Engineer: The target is a transcriptional regulator from Actinomycetes, possibly a single domain of it: MTEQRIRFRDLKHYETVEDLDELTGPAHGTVTLPVSVFWSGVTRTFDLDNPSHRAQVYSSVLTNGYGPQMREFVNRDRFIEDWSRLRLDQRIVDLWTSRHPVLAGIEREW

The starting nanobody is: QVQLVESGGGLVQPGRSLRLSCAASGYNVEFYNSAWYRQAPGKQRELVASIYVTDMTEYADSVKGRFTISRDNGKNTVYLQMNSLKPEDTAVYYCNVNGLDYWGQGTQVTVSS

Folding the sequences together gives this model.
Amino acid sequence: MTEQRIRFRDLKHYETVEDLDELTGPAHGTVTLPVSVFWSGVTRTFDLDNPSHRAQVYSSVLTNGYGPQMREFVNRDRFIEDWSRLRLDQRIVDLWTSRHPVLAGIEREW
Amino acid sequence: QVQLVESGGGLVQPGRSLRLSCAASGYNVEFYNSAWYRQAPGKQRELVASIYVTDMTEYADSVKGRFTISRDNGKNTVYLQMNSLKPEDTAVYYCNVNGLDYWGQGTQVTVSS
């Protein structure tokens, strides 16, 4: 069996925003994610009114995006609404809860 | 260290099935998007199937209805079930996490009479 070593460096550089009020993305409608944020999909267009689509958008942006994508694609109120059930690497959860008290006060399901 | 190990390729006749496996270590597949890509000789690498953190799946049109991507979080493994194989499916198949900057050796699938 041939093993392939993967450099995990690119998956380890997570960032957040300084203030959740910077998250001025759309609350409704469709969005198309850039390939830099959503690379595994055949389609990159999602309906934010569908809870599963919205969760996929937010998890992808937090995991693979940086400040500009977060500000462009994440809506503050919808993100707080979804926070408890977003499937995120613990390092992302720790970063965002350490910087944003409103998130730290939300009991997570995961 | 993160490792991905691909297996399950082989030589099969048209119409038969194969199941590819991508065993991961060093991270938990549950929290990342995963995908299978393929590349035939002289062609560009193309996305075949994706499974998202939310368990949503998507497929290239050429494989829709024939291939199924799945994930077993307990085994930290991503699968590609390939049914009704055609000669056009002949390629090296690669699994990938997060879709960027990570390419392995892959596993060869050959569909031939």

Where does it sit?

Analyst: It is modelled across the target's helix carrying Gln56 and Thr63, reaching the Phe38 to Val42 loop, the Arg87 to Asp89 loop and the N-terminal stretch around Phe8. All structures and effects on binding here are a prediction model's estimates, not measurements. Numbering runs sequentially along each chain, without an antibody scheme.

Engineer: Take threonine in place of the nanobody's Tyr32, in CDR1. What happens?

Analyst: The tyrosine hydrogen-bonds to the target's Tyr14, Asp89 and Arg91 and rests against Thr63. The mutation is predicted to diminish binding, and the model cannot place the nanobody reliably. Threonine is probably too short to reach those partners.

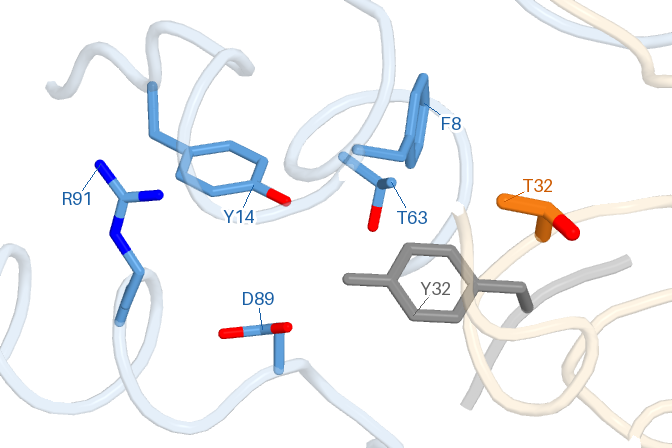
Threonine in place of Tyr32 near the target's Tyr14, Thr63, Asp89 and Arg91, with the old side chain gray, the new orange and target residues blue. Only one of the repeated predictions is pictured each time, with dashes for its possible hydrogen bonds; a bond that most other predictions lack is treated as absent in the text.

Engineer: What about glycine in place of Phe31, with lysine in place of Ser50?

Analyst: Phe31 covers the target's Arg87, Leu88 and Asp89, while Ser50 hydrogen-bonds to the target's Ser40 backbone. Predicted affinity falls steeply, and the placement is uncertain. Losing the ring or crowding in a long, charged lysine could each be responsible.

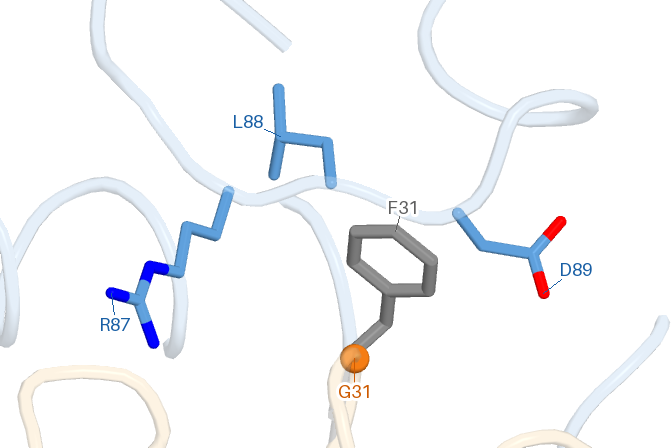
Glycine in place of Phe31, overlaid on the earlier pose beside the target's Arg87, Leu88 and Asp89.

Engineer: And valine in place of Thr54, with tyrosine in place of Leu100?

Analyst: Thr54 touches the target's Ala55 and Gln56, bonding to Gln56 through both backbone and side chain. Leu100 only grazes the target's Trp39. The pair is predicted to boost binding and becomes the working design. The pose shifts, Val54 keeps the packing and backbone bond, and Tyr100 meets the target's Phe8 and hydrogen-bonds to Asn64. The threonine hydroxyl seems dispensable, though either mutation could supply the gain.

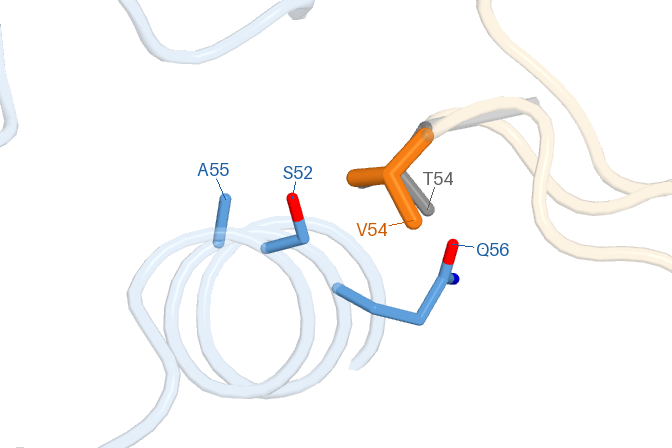
Valine in place of Thr54 beside the target's Ser52, Ala55 and Gln56.

Engineer: How does isoleucine in place of Val54 compare?

Analyst: Valine lies against the target's Ala55 and Gln56. Predicted affinity holds level, so valine stays. Isoleucine also reaches the target's Ser52, but the nanobody's Met56 loses its contact with the target's His53, among other changes that may cancel out.

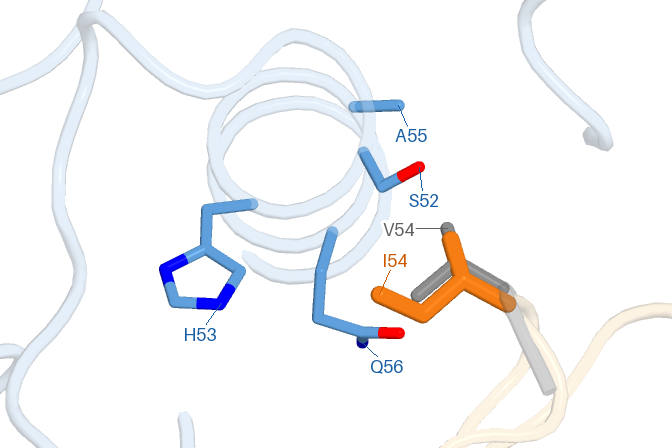
Isoleucine in place of Val54 among the target's Ser52, His53, Ala55 and Gln56.

Engineer: What does isoleucine in place of Gly99, in CDR3, do?

Analyst: The glycine hardly contacts the target's Trp39. This design is about as likely to bind, by the model, and is not kept. Ile99 meets the target's Lys12 while the nanobody's Tyr100 lets go of Phe8 and Asn64, apparently an even exchange.

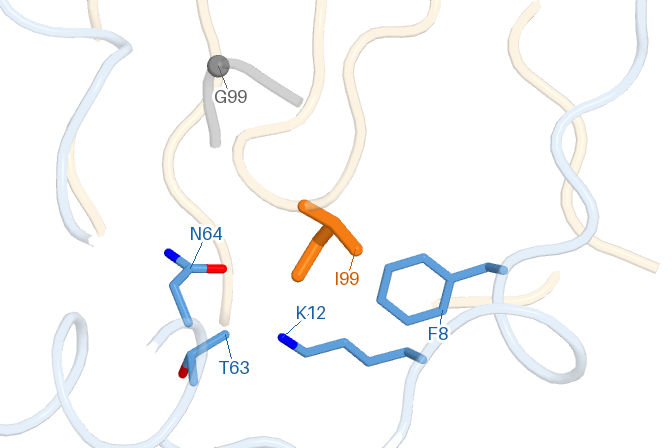
Isoleucine in place of Gly99 near the target's Phe8, Lys12, Thr63 and Asn64, with the old nanobody overlaid on the new pose.

Engineer: Suppose we put tryptophan in place of Phe31?

Analyst: Phenylalanine still covers the target's Arg87 to Asp89. Predicted affinity falls, so it stays. Tryptophan keeps those contacts and adds the target's Trp110, so the contacts alone don't explain the loss. The larger ring may fit awkwardly.

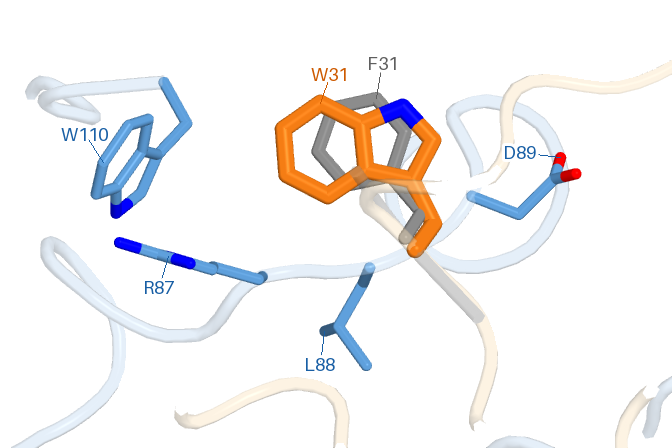
Tryptophan in place of Phe31 by the target's Arg87, Leu88, Asp89 and Trp110.

Engineer: And serine in place of Tyr32?

Analyst: In the working design, the tyrosine bonds to the target's Tyr14 and leans on Thr63. Serine makes the nanobody less likely to bind, by the model, and leaves no dependable pose. As with threonine, a hydroxyl without the ring's reach seems insufficient.

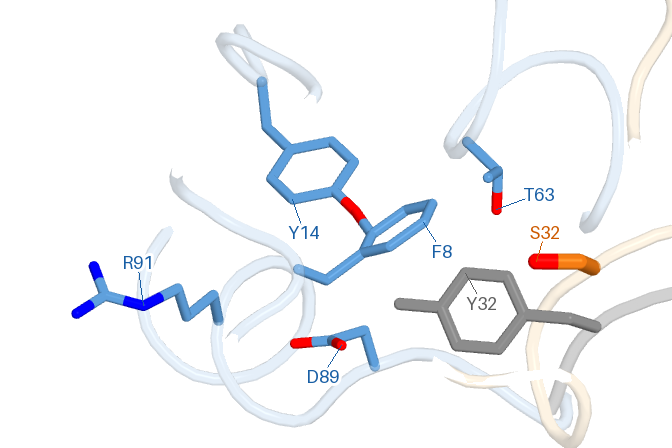
Serine in place of Tyr32 near the target's Tyr14, Thr63, Asp89 and Arg91.

Engineer: How about tyrosine in place of Asn33 and arginine in place of Tyr100?

Analyst: Asn33 hydrogen-bonds to the target's Gln56, and Tyr100 engages the target's Phe8 and Asn64. Together the mutations are predicted to diminish binding and are dropped. No trustworthy structure emerges. A ring may crowd position 33, but its effect can't be separated from the arginine's.

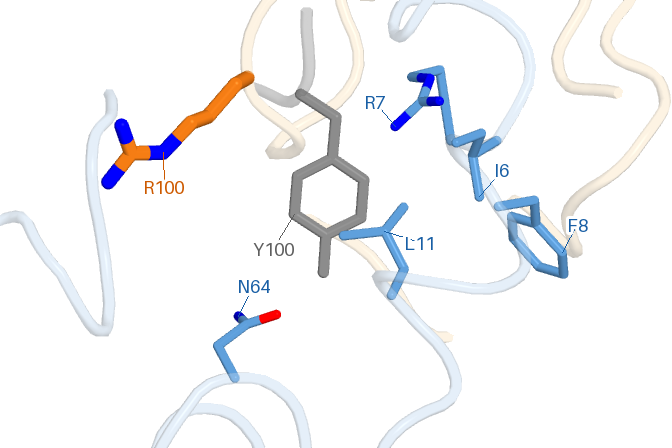
Arginine in place of Tyr100 near the target's Arg7, Phe8, Leu11 and Asn64.

Engineer: What of methionine in place of Tyr32, with tyrosine in place of Gly99?

Analyst: Tyr32 contacts the target's Tyr14 and Thr63, while Gly99 just brushes Trp39. Predicted affinity drops, leaving the working design unchanged. Methionine retains Thr63 but loses the Tyr14 bond, Tyr99 makes little contact, and the nanobody's Tyr100 loses both partners. Position 32 plausibly needs a polar tip as well as length, though the second mutation clouds that reading.

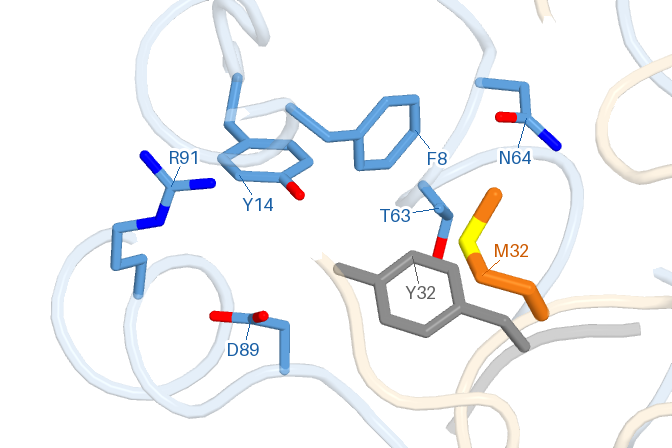
Methionine in place of Tyr32 near the target's Tyr14, Thr63, Asp89 and Arg91.

Engineer: And aspartate in place of Asn33?

Analyst: The asparagine bonds to the target's Gln56. Aspartate makes the nanobody more likely to bind, by the model, and joins the working design. It keeps that bond and adds contact with the target's Ser40. The nanobody's Tyr32 and Asn98 also settle against the target's Asp89 and Trp39, respectively, although Tyr100 leaves Phe8 and Asn64. A compact carboxylate probably suits the hydrogen-bond donors here.

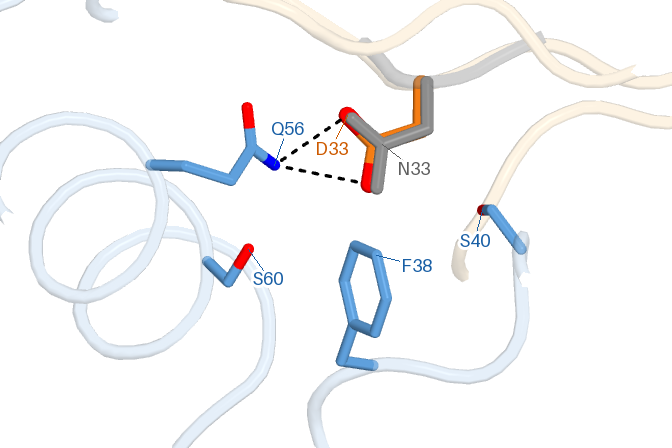
Aspartate in place of Asn33 among the target's Phe38, Ser40, Gln56 and Ser60.

Engineer: What happens with tryptophan in place of both Tyr100 and Asp101?

Analyst: Tyr100 now touches the target's Lys12, and Asp101 has no lasting partner. Predicted affinity is essentially unchanged, and neither is kept. Trp100 reaches the target's Phe8 and Leu11, while Trp101 finds no stable contact. This part of CDR3 seems to accept bulk without profiting from it.

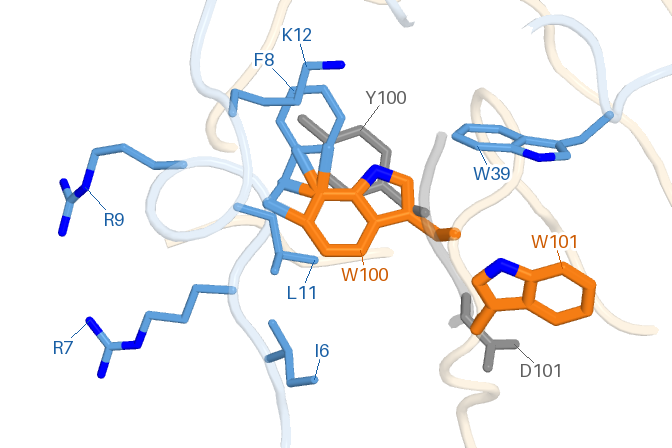
Tryptophans in place of Tyr100 and Asp101 near the target's Phe8, Leu11, Lys12 and Trp39.

Engineer: And arginine in place of Asp55, with tryptophan in place of Gly99?

Analyst: Asp55 forms a salt bridge with the target's Arg87, while Gly99 skims the target's Lys12, Trp39 and Asn64. The pair is predicted to diminish binding sharply and is discarded. Arg55 has no consistent partner, and the nanobody's Val53 loses its backbone bond to Arg87, though Glu30 picks up a salt bridge there. Trp99 meets the target's Trp39 and Ser40, while the nanobody's Asp33 and Tyr52 lose Ser40. Charge repulsion and displacement by the tryptophan are both plausible causes.

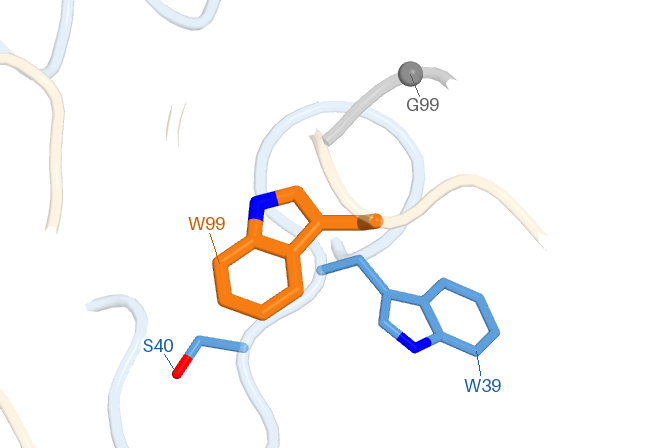
Tryptophan in place of Gly99 by the target's Trp39 and Ser40, with the old nanobody overlaid on the new pose.

Engineer: How about valine in place of Phe31 and glutamine in place of Tyr100?

Analyst: Phe31 lies over the target's Arg87 to Asp89, and Tyr100 against Lys12. The model finds this design roughly as likely to bind, so both aromatics stay. Valine preserves the loop contacts, and Gln100 touches the target's Trp39. A smaller hydrophobic group may suffice at 31, at least in this pairing.

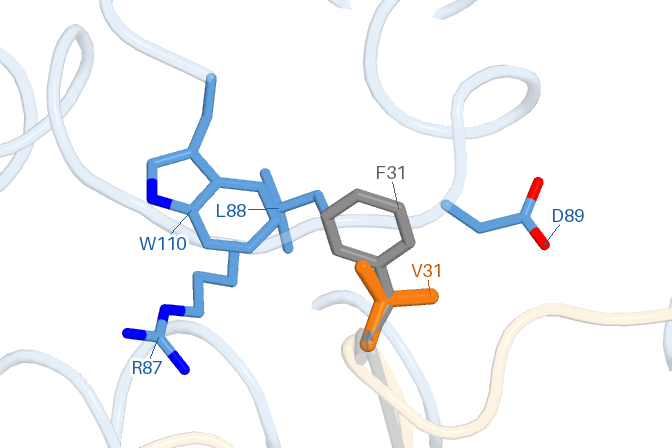
Valine in place of Phe31 beside the target's Arg87, Leu88, Asp89 and Trp110.

Engineer: And histidine in place of Tyr52, with asparagine in place of Asp101?

Analyst: Tyr52 contacts the target's Phe38, Ser40, Gly41 and Gln56, while Asp101 remains unengaged. Predicted affinity stays much the same, and the working design stands. Histidine gives up Gly41 but hydrogen-bonds to Ser40, and Asn101 touches the target's Phe8. The smaller ring appears to do a similar job.

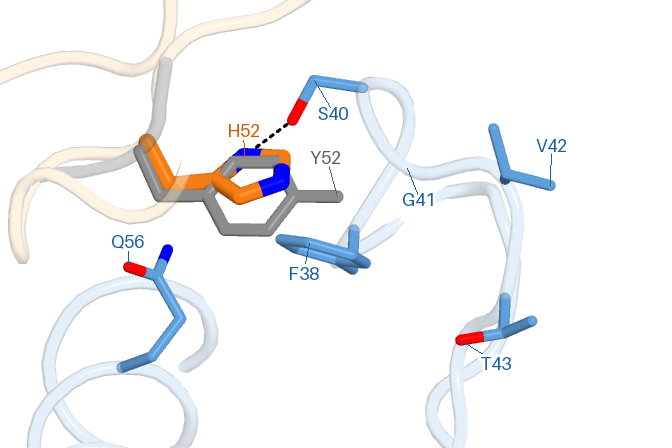
Histidine in place of Tyr52 near the target's Phe38, Ser40, Gly41 and Gln56.

Engineer: What about tyrosine in place of Glu58 and aspartate in place of Asn98?

Analyst: Glu58 touches the target's Gly41 and Val42 and bonds to the backbone of Val42 and Thr43. Asn98 bonds to and rests against the target's Trp39. Predicted affinity rises, and both enter the working design. Tyr58 keeps only Val42, Asp98 contacts the target's Phe8, and the nanobody's Ser50 nestles against Ser40. A ring may suit the nonpolar Val42, but with hydrogen bonds lost, the contacts don't readily explain the gain or assign it to either mutation.

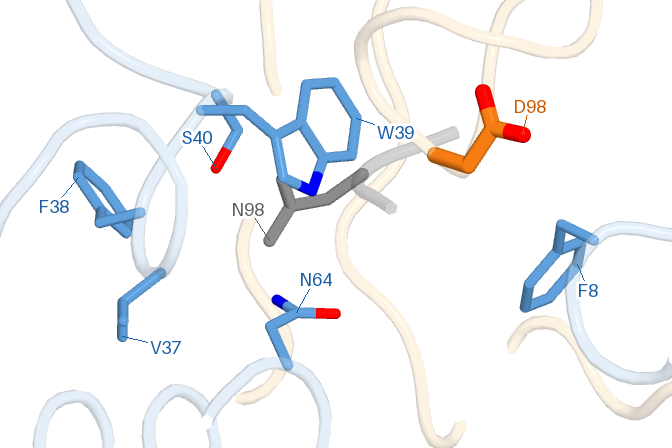
Aspartate in place of Asn98 near the target's Phe8, Trp39, Ser40 and Asn64.

Engineer: What does tryptophan in place of Val53 do?

Analyst: Val53 sits against the target's Arg87, and its backbone bonds to both Gln56 and Arg87. With tryptophan, the nanobody is far less likely to bind, by the model, and its position is unresolved, so valine stays. The bulky ring probably prevents the close approach those bonds require.

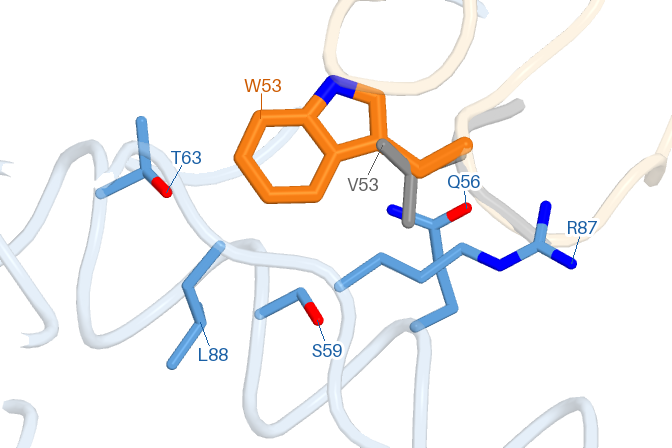
Tryptophan in place of Val53 among the target's Gln56, Ser59, Thr63, Arg87 and Leu88.

Engineer: And asparagine in place of Asp33, with aspartate in place of Tyr58?

Analyst: Asp33 now touches the target's Trp39 and bonds to Ser40 and Gln56, while Tyr58 lies against Val42. This is predicted to diminish binding and is set aside. The pose shifts, Asn33 retains only Gln56, and the nanobody's Ser50 and Tyr52 lose packing against Ser40. Asp58 keeps Val42 and adds bonds to the target's Thr43. The result fits the earlier preference for aspartate at 33, though position 58 may contribute.

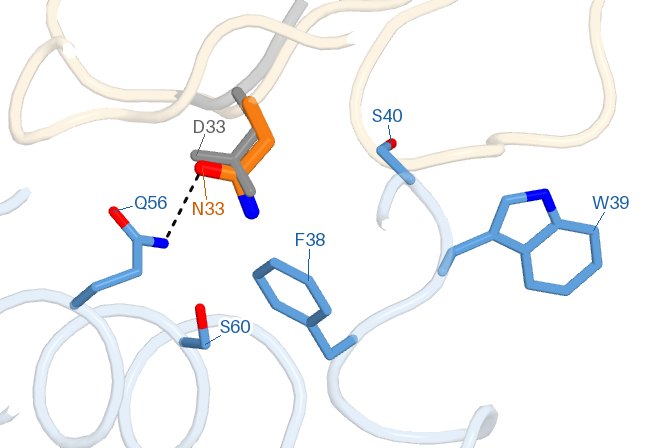
Asparagine in place of Asp33 near the target's Trp39, Ser40, Gln56 and Ser60.

Engineer: Which design comes out best overall?

Analyst: The working design, with Asp33, Val54, Tyr58, Asp98 and Tyr100. Its predicted affinity is far above the starting nanobody's, and its interface is modelled with confidence: QVQLVESGGGLVQPGRSLRLSCAASGYNVEFYDSAWYRQAPGKQRELVASIYVVDMTYYADSVKGRFTISRDNGKNTVYLQMNSLKPEDTAVYYCNVDGYDYWGQGTQVTVSS

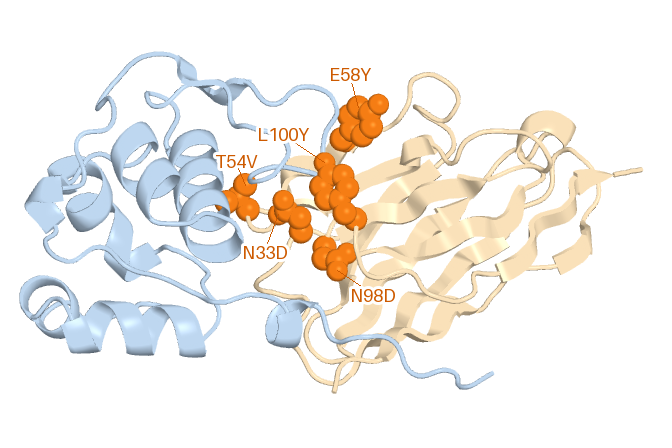
The final complex, with the target pale blue, the nanobody pale orange and side chains that differ from the start as orange spheres.

Engineer: So what does this target want from a binder?

Analyst: The predictions favor an interface carried by CDR1 and CDR2. In CDR1, they prefer a moderately sized hydrophobic residue at 31 over the target's Arg87 loop, tyrosine at 32 reaching Tyr14 and Asp89, and aspartate at 33 between Ser40 and Gln56. In CDR2, they favor a ring at 52, a compact valine at 53 with its backbone bonds intact, and valine or isoleucine at 54. Aspartate at 55 facing the target's Arg87 also looks worth keeping, though it changes only in a pair. Tyr58 and Asp98 are supported only together, and positions 100 and 101 seem fairly permissive.

The predictions argue against shortening Tyr32 or putting tryptophan at 31 or 53. On the weaker evidence of paired mutations, they also discourage glycine at 31, tyrosine at 33, a positive charge at 50, 55 or 100, and a large aromatic at 99.